# Tuning a minibinder against a DUF4365 protein

The target was a DUF4365 domain-containing protein from Pseudomonadota. Its site consisted mainly of exposed strands and neighbouring loops, and a 65-residue minibinder was modelled pairing with one strand edge. Nothing here was measured: all structures and binding effects are predictions.

Target sequence: MAIALSTLNRESELSYAYLHAIASHAGVNCKISNRHDDNAGIDAILTGWEPFPNGGALTEVDIKVQLKATVKVPFDDGESLSYFLSGTQQYDALRRETHASPRILAVLFLPPNAEDWLEHSEEQLVLRKCAYWVSLRGAPATNNTAGVTVKIPKKQTFDGVGLMHLMASISRREIPAYPSLTDRVSHDA

Starting binder: ESLAEKIIKAIEYLESSEDKEAPPLVQYPIKDINGKEKFLNYLLKKRNGKLEIEVFVSDVVDASQ

A model of the two together, with the target as the first chain:
């Protein structure tokens, strides 16, 4: 017996729609991961091809995306938005430096009320509000088993221009990474 | 906006909706005894018609710098 999608499933599906729309408009292929890739914590794979703005030697670039949607209101300190990433498994997968392809976390922030998620007219289709991305590659381990709160830079909106610049960086072999604190990195060595 | 004001808004949201949606999470920045940033988290739920608040602390991973 079939039933309507739950609210949580609808939130998730809208995040895939956001990703597809941005990627397609930028000329980037968006492939939703099958169950085997999903077991590895990859929800989507983005593939771009030259030319890239100020591109490097790589002519084809992949980005693996862990995708989240939330109706929870983030803590906003003016520079970043908070997202609570529960458990440690996803965090540890995102911070690994040993993956061949770059991985990013992308979070779509939806309005609290479902009726505000999507607005349609003959002129436009609007999906509210915005997704943001971050790389946690090289981020420190955590002792906290409940999870971690990731502060995601507001300047890293998931949009077509940003995606092409990210792919251009990767084409130059500049892998997106967690920003290191100079003192912390120095002392941990 | 104070932590109390944020919690009051979350309660009003939870009571004004059908409450079948995801429970509200209120996050408030704090520092531990060593000055390290943490978040105090309040997860608000309804259980048997009663408001319940789960409270826990999370580590912060700040990718803005």
């Amino acid at each position: 017996m079939a039933i309507a999608l739950s609210t949580l499933n609808r939130e998730s599906e809208l995040s895939y729609a956001y990703l597809h729309a941005i990627a397609s408009h930028a000329g980037v292929n968006c492939k939703i991961s099958n169950r085997h890739d999903d077991n590895a914590g990859i929800d989507a794979i983005l593939t771009g091809w030259e030319p890239f703005p100020n591109g490097g030697a790589l002519t084809e670039v992949d980005i693996k995306v862990q995708l989240k949607a939330t109706v929870k209101v983030p803590f906003d300190d003016g520079e970043s938005l908070s997202y609570f990433l529960s458990g440690t498994q996803q965090y540890d997968a995102l911070r690994r430096e040993t993956h061949a392809s770059p991985r990013i976390l992308a979070v779509l922030f939806l309005p609290p009320n479902a009726e505000d998620w999507l607005e349609h007219s003959e002129e436009q289709l609007v999906l509210r509000k915005c997704a943001y991305w971050v790389s946690l590659r090289g981020a420190p381990a955590t002792n906290n088993t409940a999870g971690v709160t990731v502060k995601i830079p507001k300047k890293q909106t998931f949009d077509g221009v940003g995606l092409m610049h990210l792919m251009a960086s990767i084409s130059r072999r500049e892998i997106p990474a967690y920003p290191s604190l100079t003192d912390r990195v120095s002392h941990d060595a | 906006e104070s932590l109390a004001e944020k919690i009051i808004k979350a309660i009003e949201y939870l009571e004004s909706s059908e409450d079948k949606e995801a429970p509200p999470l209120v996050q408030y920045p704090i520092k531990d005894i060593n000055g390290k940033e943490k978040f105090l988290n309040y997860l608000l739920k309804k259980r048997n018609g009663k408001l319940e608040i789960e409270v826990f602390v999370s580590d912060v991973v700040d990718a803005s710098q």

Each mutant was made from the current lead, meaning the best design up to that point. Swaps always refer to binder residues.

## The helix and the strand contacts

The first swap was K6→R, where the helix lysine only grazed target F75. It was predicted to be favorable for binding, and the mutant became the current lead. Arginine also only brushed F75, so the contacts did not explain the gain.

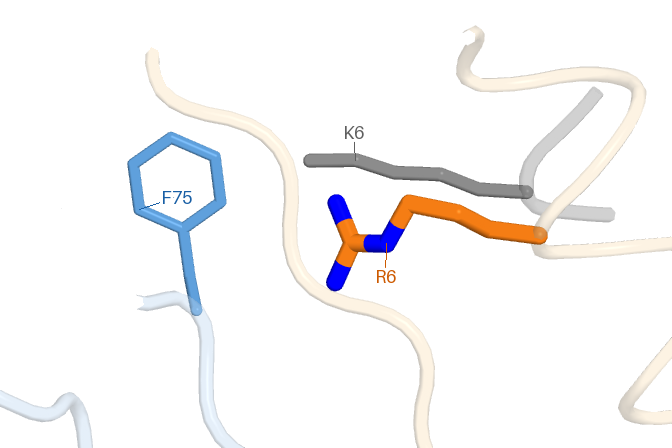
K6→R beside target F75, with the old side chain gray, the new one orange and target residues blue. These views use one predicted model apiece and draw its polar contacts as dashes; the text follows the consensus of the predictions, so the two can differ.

Next came P23→E + L25→Y + A63→W. In the binder's first strand, P23 skimmed target K72, while L25 lay against target K72 and F84. Binder loop residue A63 touched target V134 and Y178 and shared a backbone hydrogen bond with target K151. With these swaps, predicted binding went down sharply, and they were discarded. The binder could not be placed reliably. Tryptophan may have been too bulky beside the paired backbones, but it was never tried alone.

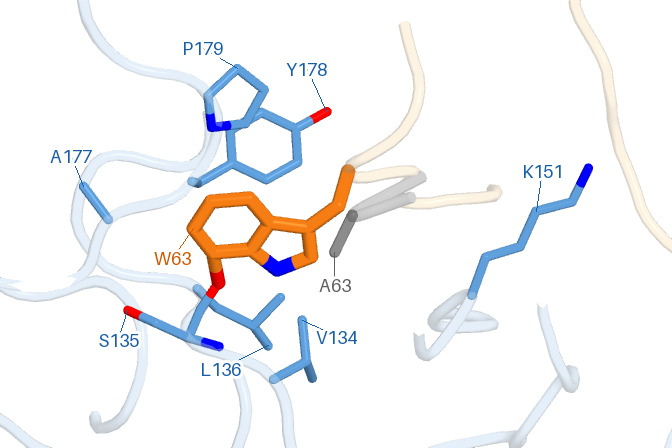
A63→W among target V134, L136, K151 and Y178.

E21→R + F39→E + V60→N altered three strands. Binder E21 sat near the like-charged target E11, F39 rested on target F75, S82, T149 and K151, and binder V60 also touched that lysine. This mutant was a drop, expected to bind far worse. Its position on the target was uncertain. Replacing a well-packed ring with a carboxylate plausibly outweighed any relief of charge repulsion.

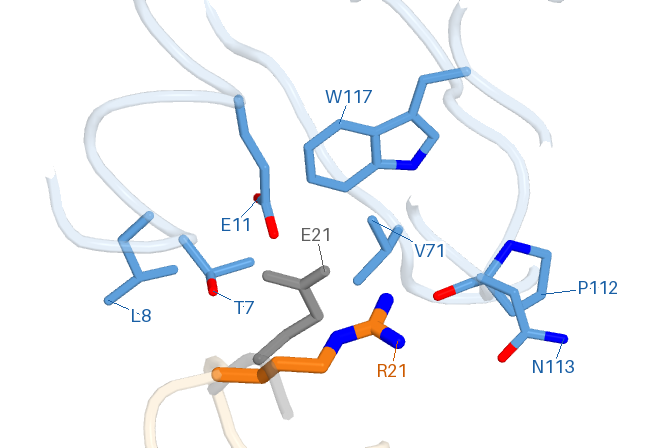
E21→R, overlaid on the earlier design's pose, near target T7, L8 and E11.

D62→E lengthened an acid in the fourth strand. The aspartate lay along target K151 and formed a salt bridge with it, while its backbone hydrogen-bonded to target Y178. The swap was computed to be strongly unfavorable and was rejected. No dependable bound arrangement emerged. Since the charge was unchanged, the shorter reach of aspartate probably mattered.

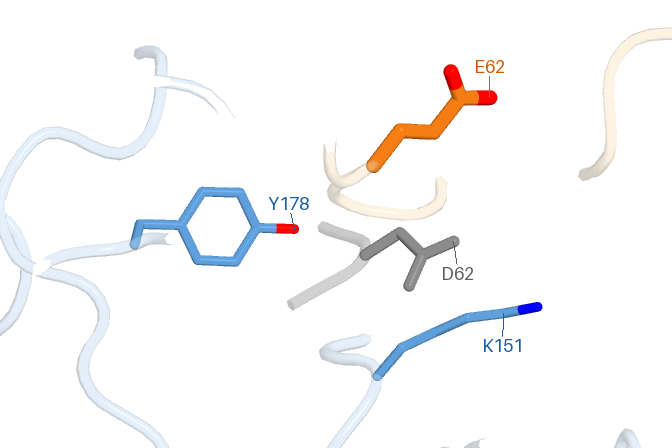
D62→E with target K151 and Y178.

## Along the binder's first strand

Y28→W replaced a tyrosine that had no consistent contact with the target. Predicted binding went up, and W28 joined R6 in the current lead. The tryptophan settled against target F75, suggesting that its larger ring reached a hydrophobic surface that tyrosine could not. Meanwhile, target N144 gained packing from binder D59 and lost its hydrogen bond to the binder's V57 backbone.

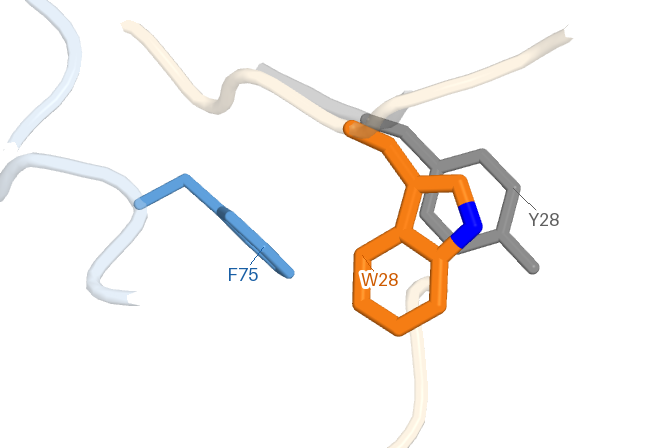
Y28→W beside target F75.

P24→Q changed another residue with no lasting target contact. The mutant was a drop, modelled as binding worse. Glutamine found no steady partner either, and distant binder A63 lost its packing against target Y178. In this setting, the swap may have given up proline's rigidity for nothing in return.

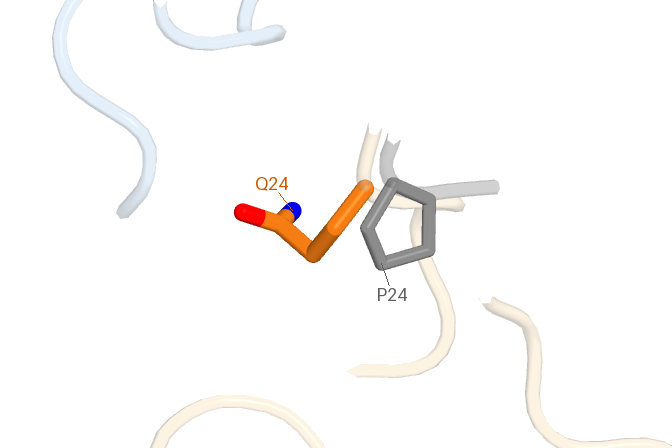
P24→Q, with no target residue close enough to draw.

A22→Y + P23→E + P24→Q combined that glutamine with changes to the preceding residues. Binder A22 had touched target L8, P23 had grazed target K72, and P24 had no steady partner. The combination was predicted to be strongly favorable and became the current lead.

Binder Y22 now leaned on target V71 and hydrogen-bonded to the target's P112 backbone, while E23 formed a salt bridge with target K72. Binder Q24 lay against that lysine and hydrogen-bonded to the backbone of target V71 and V73. Elsewhere, binder D19 gained a hydrogen bond to target T7, Y13 lost its bond to target P112, and D59 stopped packing against target N144. Glutamine had hurt alone, so its new neighbours probably helped position it.

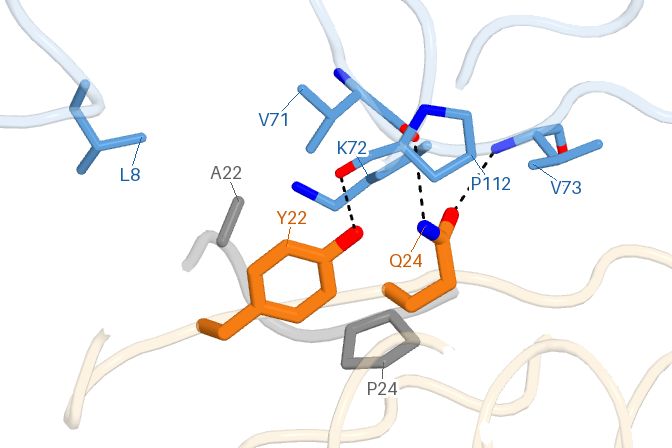
P24→Q and A22→Y with target L8, V71, K72, V73 and P112.

## The two ends of the interface

Q65→R changed the binder's C-terminal residue, which had rested on target P179. Modelled binding went down, so glutamine stayed. Arginine made only glancing contact with target P153 and R184. Lost packing, and perhaps a nearby like charge, could account for the decline.

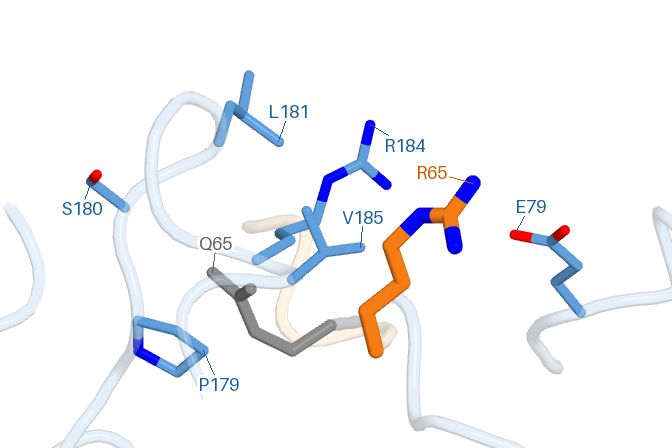
Q65→R near target E79, P179 and R184.

At the other end, Y13→K + Y22→K + Q24→F replaced a helix tyrosine touching target P112, along with the strand residues bonded to the target backbone at P112, V71 and V73. This mutant was a drop, predicted to bind far worse. Binder K13 hardly reached target P112, K22 had no stable contact, and F24 only skimmed target K72. Binder E23 lost its salt bridge, although F56 picked up target A146. The combined loss of packing and polar contacts likely loosened this end.

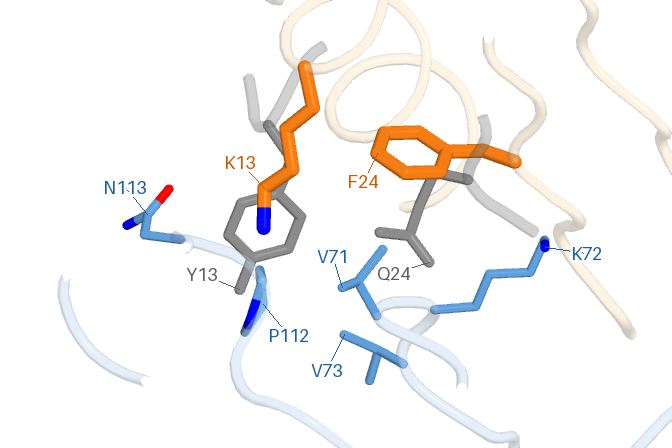
Q24→F and Y13→K near target V71, K72, V73 and P112.

Y22→F + V61→I + A63→V made conservative changes at both ends. Binder Y22 had bonded to target P112, V61 had nestled against target Y91, V148 and Y178, and A63 had touched target V134, P153 and Y178. The set was computed to be strongly unfavorable and was not kept.

Binder F22 still touched target V71 but had no hydroxyl to donate, and I61 added contact with target V150. Binder V63 kept its packing yet lost the backbone bond to target K151. Binder D62 also lost its bond to target Y178 and S64 left target P153, though S58 gained target V148. Extra bulk may have disturbed the strand pairing, but no single swap could be blamed.

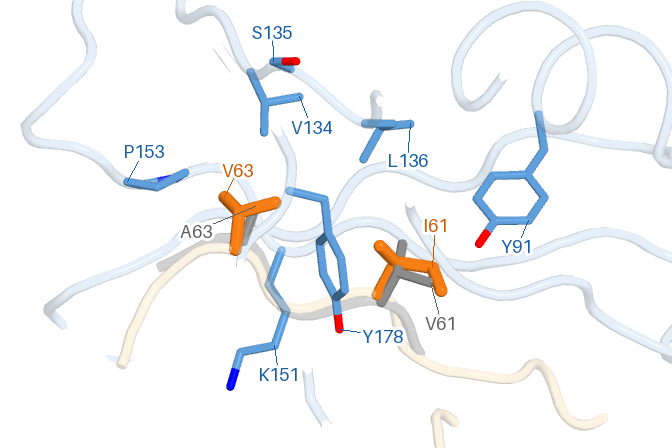
V61→I and A63→V among target Y91, V134, K151, P153 and Y178.

Y22→M changed only the tyrosine that touched target V71 and bonded to target P112. Predicted binding fell, and the current lead stood. Methionine found no stable contact. Binder Y13 regained its hydrogen bond to target P112, while D19 lost its own to target T7. A flexible chain apparently could not replace a rigid ring tipped with a hydroxyl.

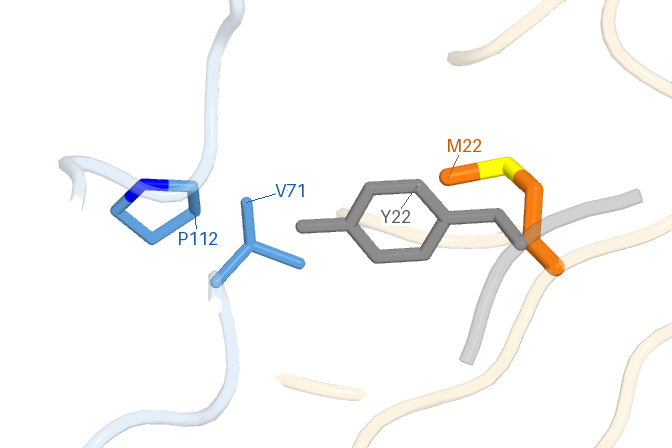
Y22→M with target V71 and P112.

R6→W + D59→V + Q65→Y involved the helix, a loop and the tail. Binder R6 by now lay against target F75, and Q65 against target P179. Binder D59 hydrogen-bonded to target T142 and paired its backbone with target T149. The mutant was a drop, with far weaker binding expected. No trustworthy placement was found, so the loss of aspartate's polar contact remained just one possible cause.

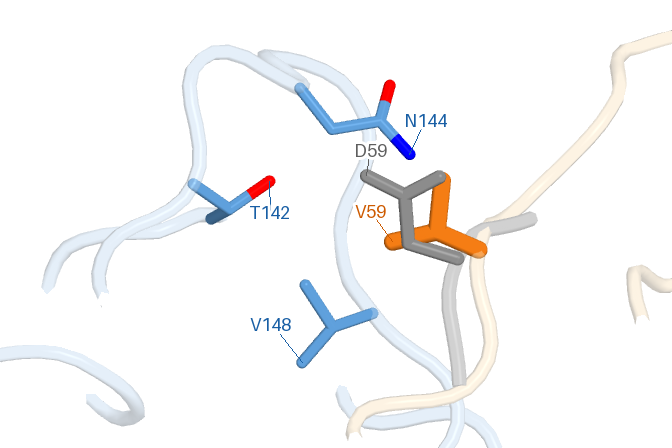
D59→V near target T142, N144 and V148.

V61→L changed only the valine seated against target Y91, V148 and Y178, whose backbone paired with target T149 and K151. It was predicted to be strongly unfavorable, and valine stayed. Leucine kept the pairing but traded target V148 for L136, A139, P140 and V150. Binder D62 lost its bond to target Y178, and binder Q24 and W28 stopped packing against target K72 and F75, respectively. Fitting the longer side chain probably shifted the whole binder, so more local contact came at a cost elsewhere.

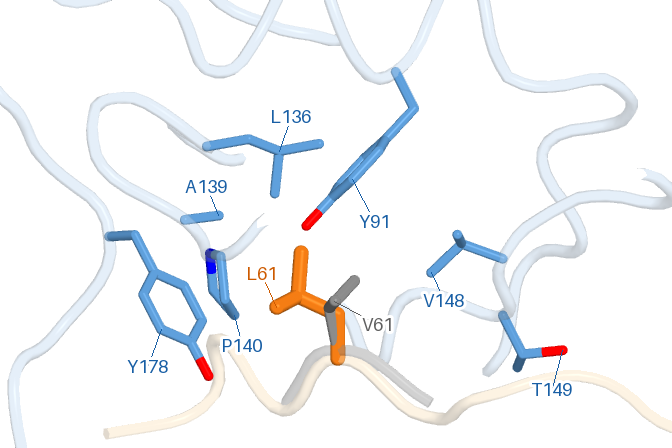
V61→L among target Y91, L136, A139, P140, V148 and Y178.

## The target's V71–F75 loop and adjoining sheet

Q24→L replaced the amide that bonded to the backbone of target V71 and V73 beside K72. Computed binding went down steeply, and the swap was discarded. Leucine still touched K72 but could not make those hydrogen bonds. Binder E23 lost its salt bridge, and Y22 exchanged its bond to target P112 for contacts with target T7, L8 and E11. Glutamine seemed to have held the whole segment in place.

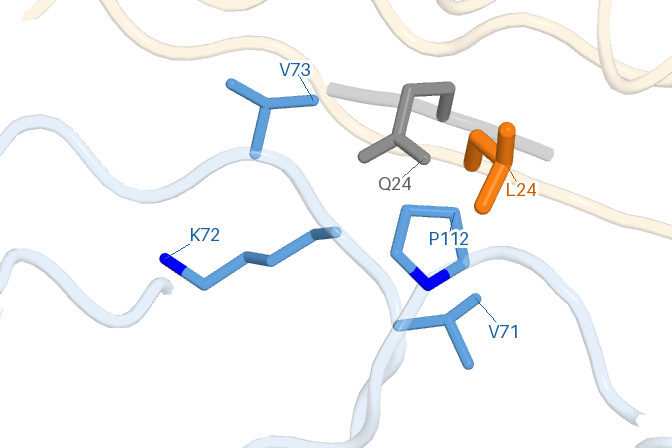
Q24→L with target V71, K72, V73 and P112.

Q24→P put the original proline in place of that same loop-bonding glutamine. This mutant was a drop, predicted to bind worse. Proline had no steady contact, and the Y22 hydrogen bond and E23 salt bridge from the binder again disappeared, as did the bond from Q27 to target T149. However, binder E23 gained a backbone hydrogen bond to target K72, and binder D19 and E37 gained packing against target T7 and K151. These may have made proline less costly than leucine.

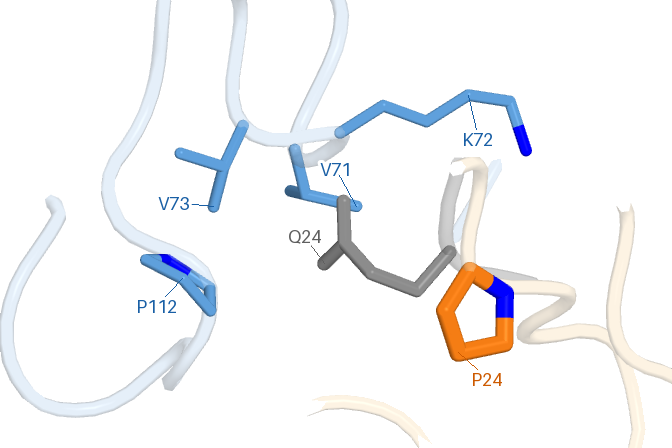
Q24→P with target V71, K72, V73 and P112.

In R6→H + F39→T + V57→I, the arginine had touched target F75, the phenylalanine had covered target F75, S82, T149 and K151, and the third-strand valine had grazed target N144. The set was modelled as strongly unfavorable and was rejected. The binder had no reliable docked position. Both mutants lacking F39 fared this way, which suggested that the ring mattered, although each carried other swaps.

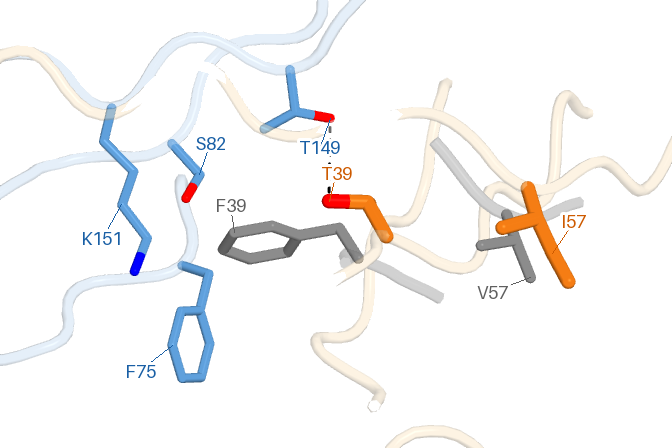
F39→T and V57→I with target F75, S82, T149 and K151.

## The interface as a whole

The best design carried K6→R + A22→Y + P23→E + P24→Q + Y28→W. It was predicted to bind far better than the start, with a confidently modelled interface.

Final binder: ESLAERIIKAIEYLESSEDKEYEQLVQWPIKDINGKEKFLNYLLKKRNGKLEIEVFVSDVVDASQ

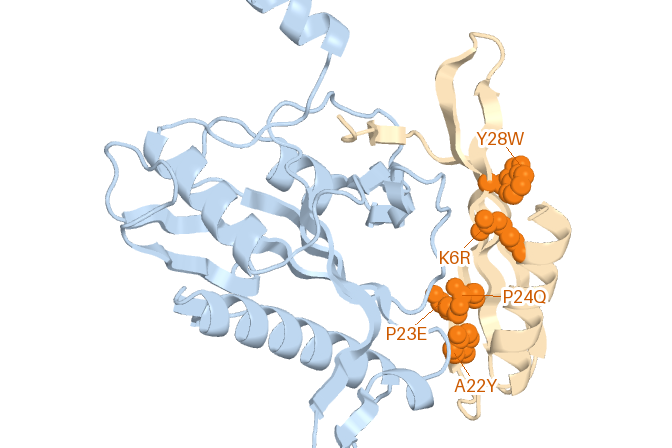
The final complex, with the target pale blue, the binder pale orange and side chains that differ from the start as orange spheres.

The predictions favored a binder that paired its backbone with target T149 and K151 using compact side chains: valine at 61, aspartate at 62 and, on evidence from combined swaps only, alanine at 63. Around target F75 they favored tryptophan at binder position 28, arginine at 6 and probably an aromatic ring at 39. Against the target's V71–V73 and P112 loops, they favored binder Y22, E23 and Q24 together, supplying a hydroxyl-bearing ring, an acid for target K72 and an amide for exposed backbone.

The changes to avoid, by the same predictions, were longer side chains along the paired strand, arginine at 65, flexible replacements for Y22, and nonpolar residues at 24 once Y22 and E23 were in place.